Interviewer: What is the target, and where does the binder sit?

Designer: It is a DUF3168 domain-containing protein from Bacillaceae. The binder, a nanobody, covers a helix, a neighbouring strand and nearby loops. Every structure and effect here comes from a computed prediction of the interface, not a measurement.

Interviewer: Both chains are numbered sequentially, without antibody numbering.

The target is: MMNLLKYLFTLLSQAQKPVYFEQAPEKDSITLAPPKFPYIVFKLPDSLNVENDRQDYSLIIDIWDNRTDTTALENLTSQVDKLLYRLRVTDMNQFLMFERENRLMIPDEDTSIKRRQLQYTVKQYER

The starting nanobody is: DVQLVESGGGLVQAGGSLGLSCAASGTINSDTIVGWYRQAPGKQREMVATSADVDLTLYADSAKGRFTISRDNAKNTVYLQMNSLKPEDTAVYYCNYGYIYRGRVGDPYWGQGTQVTVSS

A model of the two together, with the target as the first chain:
Amino acid sequence: MMNLLKYLFTLLSQAQKPVYFEQAPEKDSITLAPPKFPYIVFKLPDSLNVENDRQDYSLIIDIWDNRTDTTALENLTSQVDKLLYRLRVTDMNQFLMFERENRLMIPDEDTSIKRRQLQYTVKQYER
Amino acid sequence: DVQLVESGGGLVQAGGSLGLSCAASGTINSDTIVGWYRQAPGKQREMVATSADVDLTLYADSAKGRFTISRDNAKNTVYLQMNSLKPEDTAVYYCNYGYIYRGRVGDPYWGQGTQVTVSS
């Protein structure tokens, strides 16, 4: 089912921050300025067929900020995690189960840039 | 720049129903994420319902079974039907609007809100 991207955009938009798929560009295609911090990037780098009616996706979510005080970034990361933590979704065509694998702080070459990463497995069962 | 105008708020007794609407100056289609949020005095704004398509909706636990978000894409309008209202539903209700474009959703647009007051 290809609506997974739309579902993730919808879900992550509840954090009320810019959301990008795969990568944030140097300039946002609408504002023509660098992405406004803090912002969220999600990726679906791979998938695995487990059974005929089940596919597992790796979901990686990066949350980026540029403030020295990281309190707001940690709170945003927790807010995003709450949206996905043990999430179960049922619709007419599929059942999704989200399992949180990791929560990481990832240093950047530019020390003014702060990054937190959430990793999930999304188990998709077709109906 | 998208403008959003909410209407339909008012005073209602507990157990009653109220329908909200939000007229958008921008197009509402299958790439548009619309929603209703609310803010009670002294509290942070919280999601009530979000819709990305006719059959893709998300509800807060407090709204499930009582509230229904819907959209009329031809009229660029979003609705929130609220049933079985409780005093704790008293808040300013805001419509919001975002869209998916080239792999991103930017900051959402917000309306100015409409007051809902539920009396016991």

Binder Leu58, in CDR2, rests against target Tyr7, Thr10 and Leu11. Tell me if L58P compromises binding.

Designer: Yes, predicted binding is severely compromised, and no reliable pose emerges. Proline probably removes packing against the helix and distorts the binder's backbone.

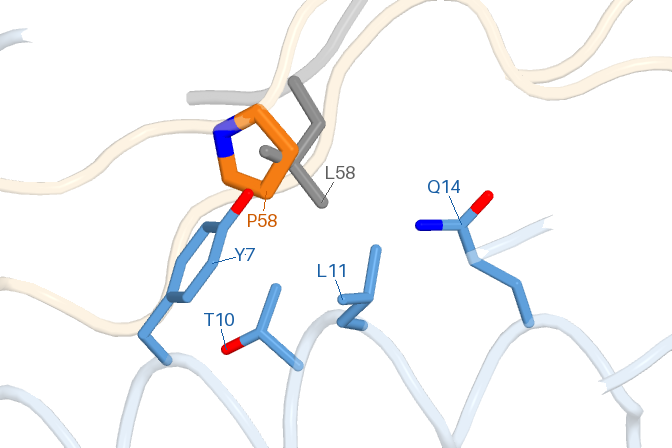
L58P is shown with the old side chain gray, the new one orange, and target Tyr7, Thr10 and Leu11 blue. The close-ups each come from a single predicted structure, whose polar contacts are dashed; the text follows the consensus of the predictions, so the two can differ.

Interviewer: Binder Leu56 touches target Lys6 and Tyr7, Gly106 grazes target Pro18, and Asp107 pairs with target Lys36. Would L56W, G106N and D107Y make the binder better?

Designer: Probably not; it looks far worse. Without a trustworthy pose, I cannot single out a substitution.

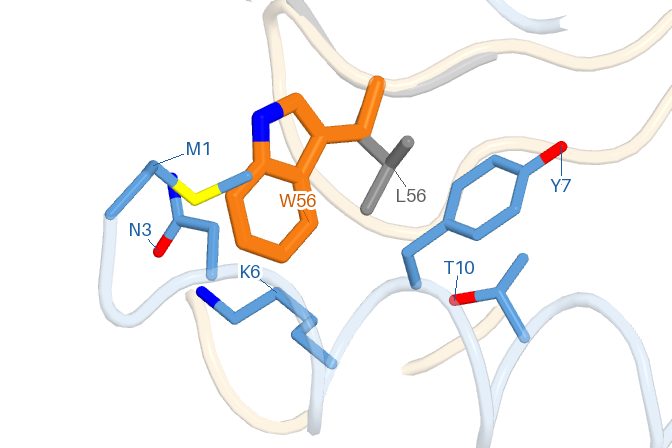
L56W is overlaid on the earlier pose, near target Lys6 and Tyr7.

Interviewer: Binder Ser30 hydrogen-bonds through its backbone to target Lys6, as Gly103 does to target Phe21's backbone. Does S30D with G103F and D107Y represent an improvement?

Designer: No, a predicted regression. Asp30 keeps its bond, but Phe103 has no stable contact, and Tyr107 trades the salt bridge for packing against target Ser13. Either lost interaction could matter.

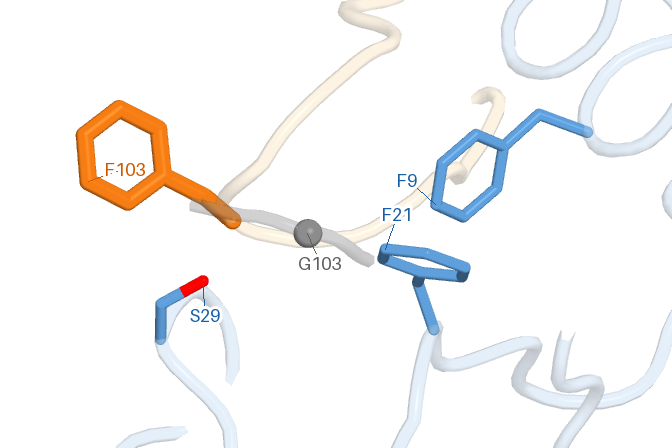
G103F appears with target Phe9, Phe21 and Ser29.

Interviewer: Binder Ile33 contacts target Phe9 and Thr10, Ile100 target Lys6 and Phe9, and Tyr101 target Ile30. Is it true that I33V, I100P, Y101R and G103S would leave binding unaffected?

Designer: No, predicted binding drops sharply, with no dependable placement. Altering several hydrophobic contacts together may be too disruptive.

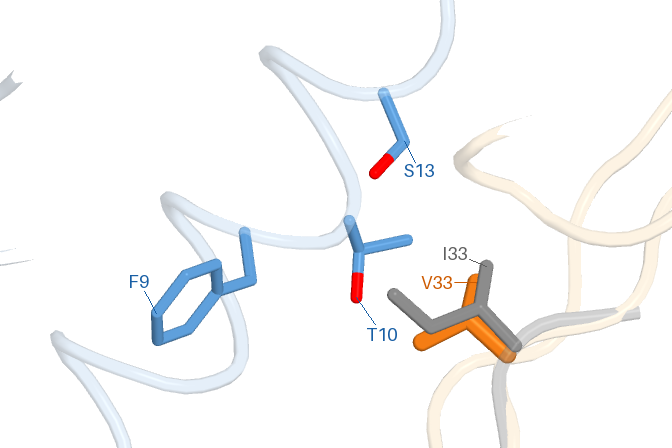
I33V is overlaid on the earlier pose, beside target Phe9, Thr10 and Ser13.

Interviewer: S30Q, L58S and D107W alter residues touching the target's helix and its Lys36. Tell me if they compromise binding.

Designer: Yes, heavily, in the prediction, and the pose is uncertain. Serine may be too small and polar to replace leucine, though its effect isn't isolated.

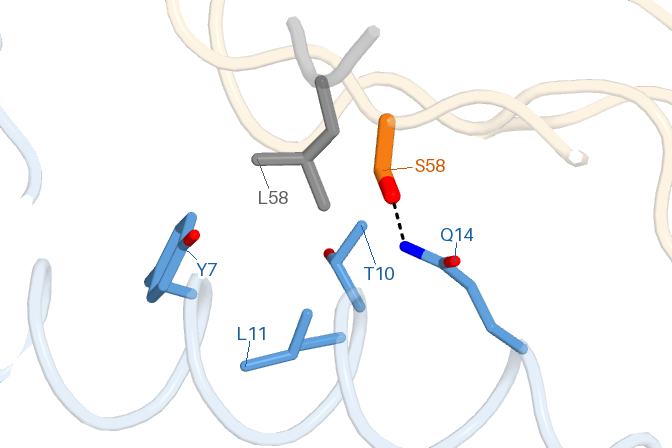
L58S faces target Tyr7, Thr10 and Leu11.

Interviewer: The starting design is still the incumbent, our best so far. Its Val105 touches target Phe9 and shares a backbone hydrogen bond with target Val19. Would V105L, with L58I on the helix and G103N at the strand, make it better?

Designer: Probably, yes, and this becomes the incumbent. Ile58 keeps the helix contacts, and both backbone bonds persist. Asn103 adds packing against target Phe21, while Leu105 also reaches target Ser13. The gain plausibly comes from filling space around an intact strand pairing.

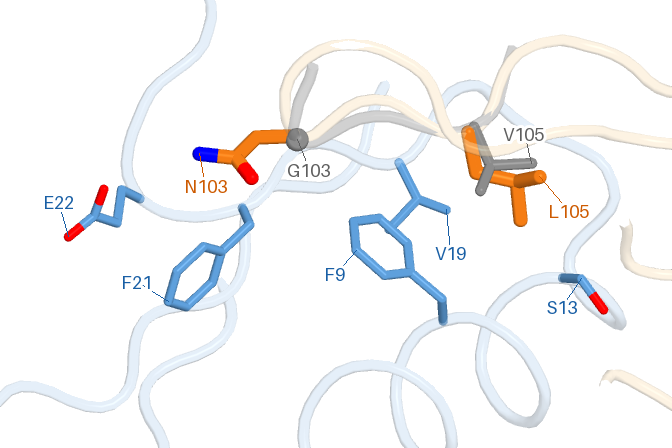
V105L and G103N appear with target Phe9, Ser13, Val19 and Phe21.

Interviewer: Binder Ser30 and Ile33 retain their helix contacts, Ile100 meets target Phe9, and Tyr101 meets target Ser29 and Ile30. Does the S30Q, I33N, I100F, Y101L variant represent an improvement?

Designer: No, a computed regression. Asn33 exchanges its packing for a hydrogen bond to target Thr10, Phe100 shifts to target Lys6, and Leu101 loses target Ser29. Uncovering the target's hydrophobic Phe9 may be the cost.

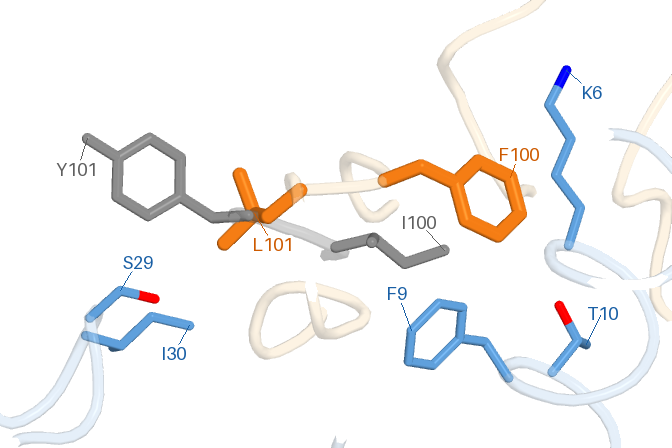
Y101L and I100F are drawn with target Lys6, Phe9, Ser29 and Ile30.

Interviewer: Binder Ser30 bonds to target Lys6, Tyr99 lies against target Ile30, and Asp107 now just brushes target Lys17 and Pro18. Would S30E, Y99D and D107N leave binding unaffected?

Designer: No, expected binding falls steeply, and no convincing complex forms. Replacing an aromatic ring with a charge beside isoleucine is one possible cause.

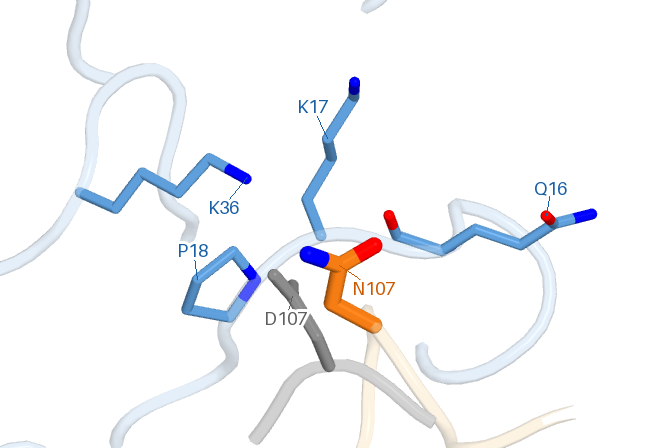
D107N is overlaid on the earlier pose, near target Lys17, Pro18 and Lys36.

Interviewer: S30T and I33P change helix contacts, L105I the residue bridging helix and strand, and D107E a glancing contact. Tell me if this step compromises binding.

Designer: Yes, modelled binding suffers greatly, leaving no reliable pose. Proline could distort CDR1, but the cause is unresolved.

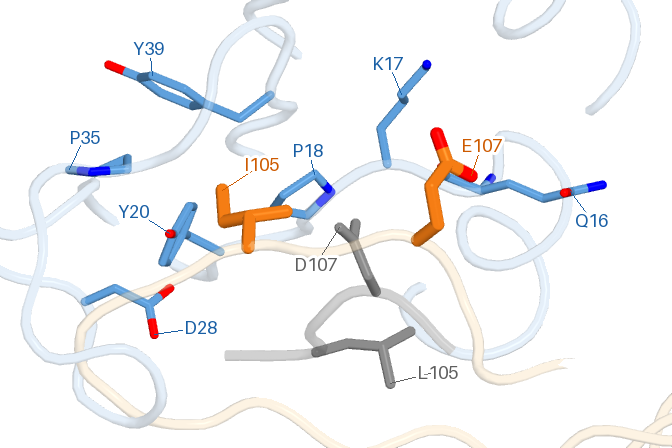
L105I and D107E are overlaid on the earlier pose, with target Gln16, Lys17, Pro18 and Tyr20.

Interviewer: Binder Ala52 sits against target Lys6 and Thr10, Arg102 against target Ser29, and Ile33 and Leu105 share target Phe9. Would I33M, A52T, R102L and L105V make the binder better?

Designer: Probably not; it looks much worse, with no settled placement. Threonine might crowd the helix while valine gives up reach.

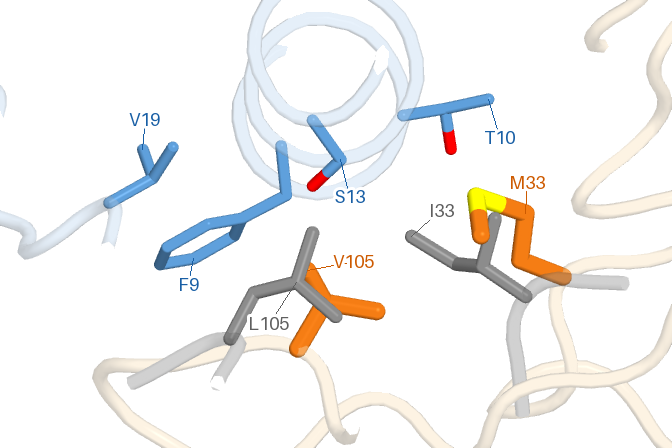
L105V and I33M appear with target Phe9, Thr10, Ser13 and Val19.

Interviewer: Binder Leu105 touches target Phe9 and Ser13. Does L105W alone represent an improvement?

Designer: Yes, a large predicted improvement, making a new incumbent. Trp105 keeps those contacts and the backbone bond, and adds packing against target Gln16 and Val19. Binder Tyr37 also gains a hydrogen bond to that glutamine. The broad ring probably fills the space between helix and strand more completely.

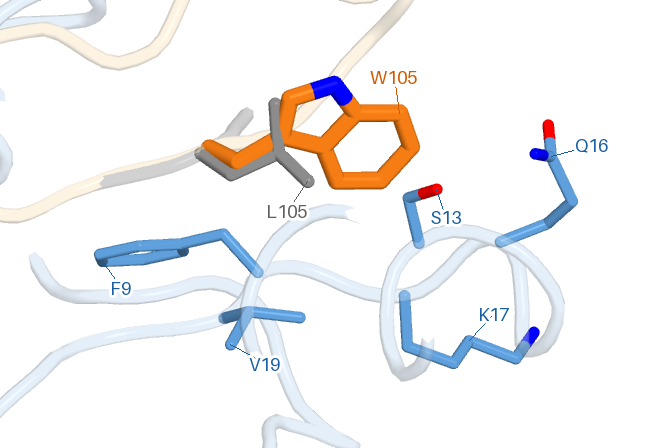
L105W sits among target Phe9, Ser13, Gln16 and Val19.

Interviewer: Binder Asp31 forms a salt bridge with target Lys6, Arg104 another with target Asp28, and Tyr101 touches target Ser29 and Ile30. Is it true that D31Y, Y101S and R104L would leave binding unaffected?

Designer: No, computed binding drops a long way. Both salt bridges vanish, and Ser101 only skims target Ser29. Lost charge pairing is a likely contributor.

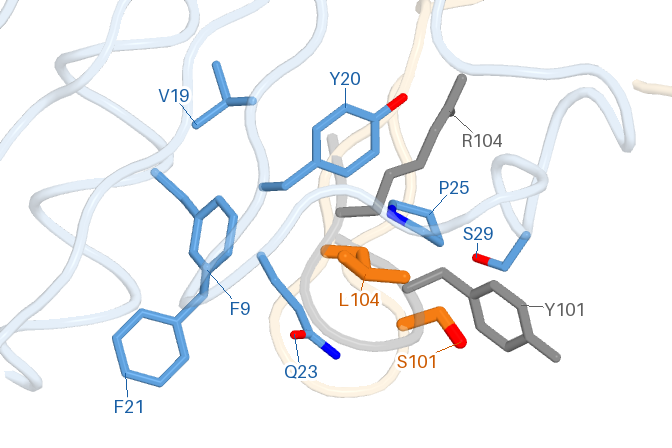
R104L and Y101S are drawn with target Tyr20, Phe21 and Ser29.

Interviewer: Binder Arg104 also lies along target Tyr20 and Ile30. Tell me if R104V alone compromises binding.

Designer: Yes, the predicted loss is large. Valine still touches both but cannot pair with target Asp28, which suggests that arginine's charge and reach matter. Contacts around target Gln16 rearrange too.

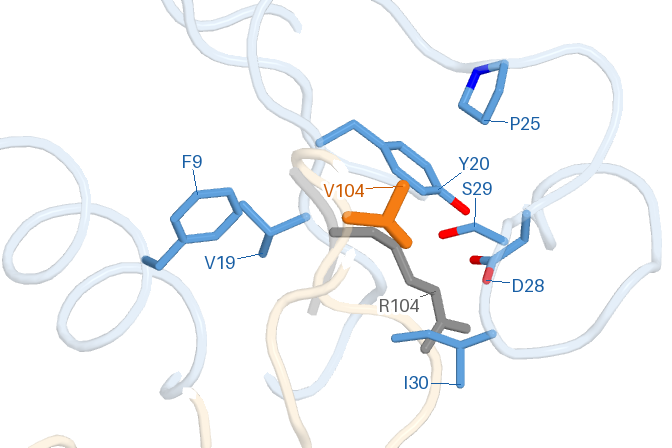
R104V appears with target Tyr20, Asp28 and Ile30.

Interviewer: Binder Thr50 scarcely reaches target Thr10. Would T50I make the binder better?

Designer: Probably not; it looks about unchanged, so threonine stays. Ile50 settles against target Thr10 and Gln14, but added contact need not bring a gain.

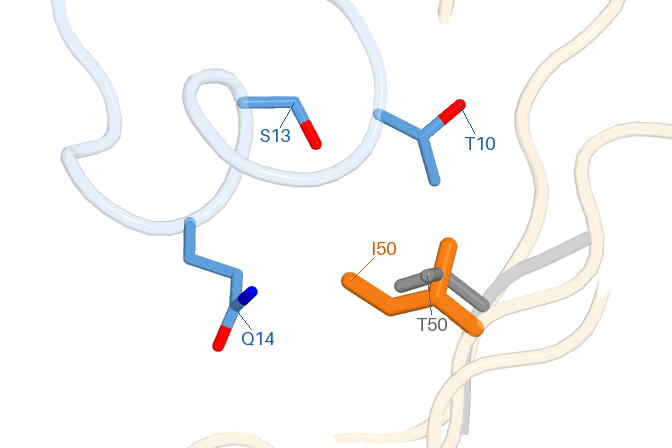
T50I faces target Thr10, Ser13 and Gln14.

Interviewer: Binder Ile33 touches target Phe9 and Thr10, Gly98 has no stable partner, Arg102 grazes target Ser29, and Trp105 spans helix and strand. Does I33L with G98I, R102P and W105L represent an improvement?

Designer: Yes, a predicted improvement, and all four carry forward. Leu33 keeps target Thr10, Ile98 brushes target Ser13, and Pro102 skims target Phe9 and Phe21. Leu105 holds target Phe9, Ser13 and Val19, while framework Tyr37 and Arg45 engage target Gln16. These contacts don't clearly explain the gain; replacing glycine and adding proline might steady CDR3.

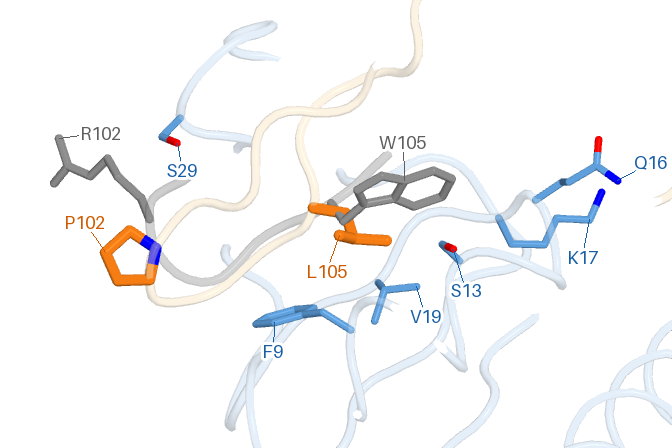
W105L and R102P appear with target Phe9, Ser13, Val19 and Ser29.

Interviewer: Binder Ser30 still bonds to target Lys6. Is it true that S30D alone would leave binding unaffected?

Designer: Yes, essentially unaffected in the prediction, so the incumbent stays. The bond persists, presumably because it uses the binder's backbone, and no salt bridge appears.

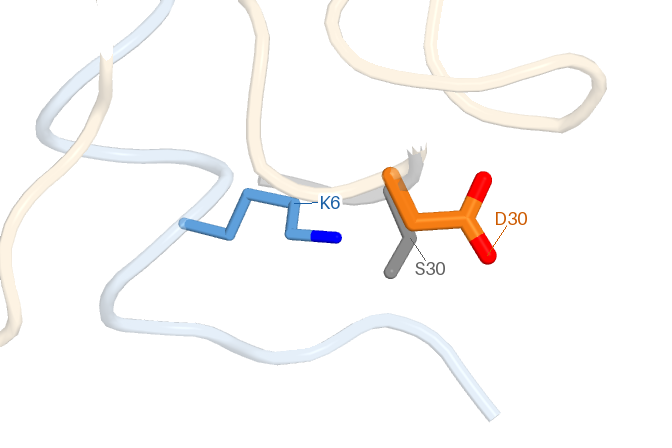
S30D is shown beside target Lys6.

Interviewer: Binder Leu56 covers target Lys6, Tyr7 and Thr10, Pro102 lightly touches target Phe9 and Phe21, and Arg104 holds target Tyr20 and Asp28. Tell me if L56Y, P102Y and R104W compromise binding.

Designer: Yes, predicted binding weakens. Tyr56 extends to target Met2 and Asn3, and Tyr102 makes little contact. Trp104 keeps target Tyr20 but forfeits the salt bridge, which may outweigh the additions.

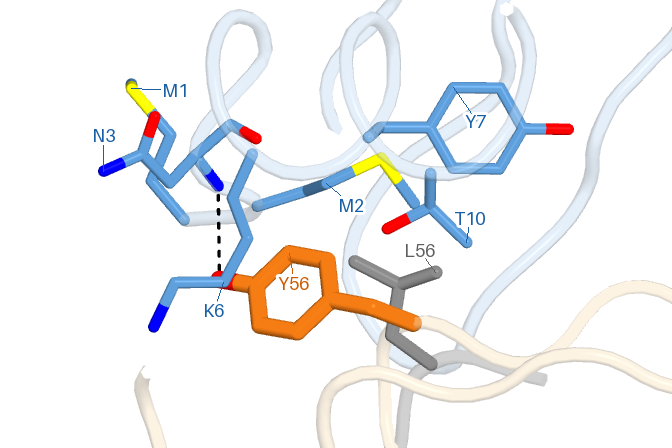
L56Y appears with target Met2, Asn3, Lys6 and Tyr7.

Interviewer: Which design is best overall?

Designer: The incumbent carrying I33L, L58I, G98I, R102P, G103N and V105L. Its interface is confidently modelled, and its predicted binding is far better than the starting design's.

Its sequence is: DVQLVESGGGLVQAGGSLGLSCAASGTINSDTLVGWYRQAPGKQREMVATSADVDLTIYADSAKGRFTISRDNAKNTVYLQMNSLKPEDTAVYYCNYIYIYPNRLGDPYWGQGTQVTVSS

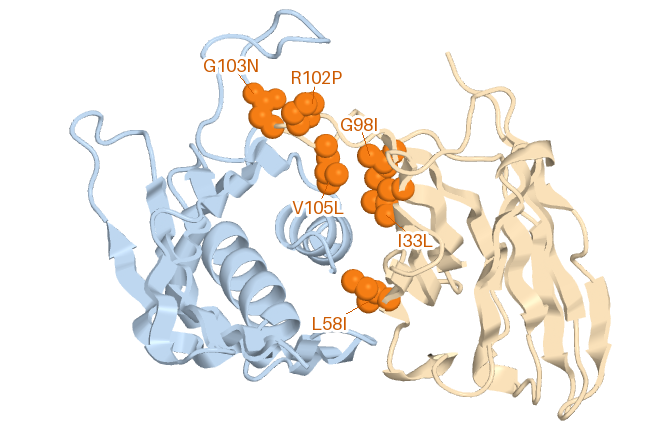
The final complex shows the target pale blue, the binder pale orange, and side chains that differ from the start as orange spheres.

Interviewer: What does this target want from a binder?

Designer: The predictions favor aliphatic side chains against its helix: binder Leu33, Ala52, Leu56, Ile58 and Ile100 cover the face around target Tyr7, Phe9 and Thr10. Nearby, framework Tyr37 and Arg45 supply hydrogen bonds to target Ser13 and Gln16.

Along the strand, they favor backbone pairing from binder positions 103 and 105 to target Phe21 and Val19. Position 105 suits a sizeable hydrophobic residue: tryptophan beats leucine as a lone substitution, although leucine serves in the best combination. Position 104 wants arginine, reaching target Asp28.

They argue against uncharged replacements for binder Arg104 and against proline at 58. More tentatively, since the substitutions come in groups, avoid a bulky ring at 103 and polar residues at the hydrophobic helix contacts.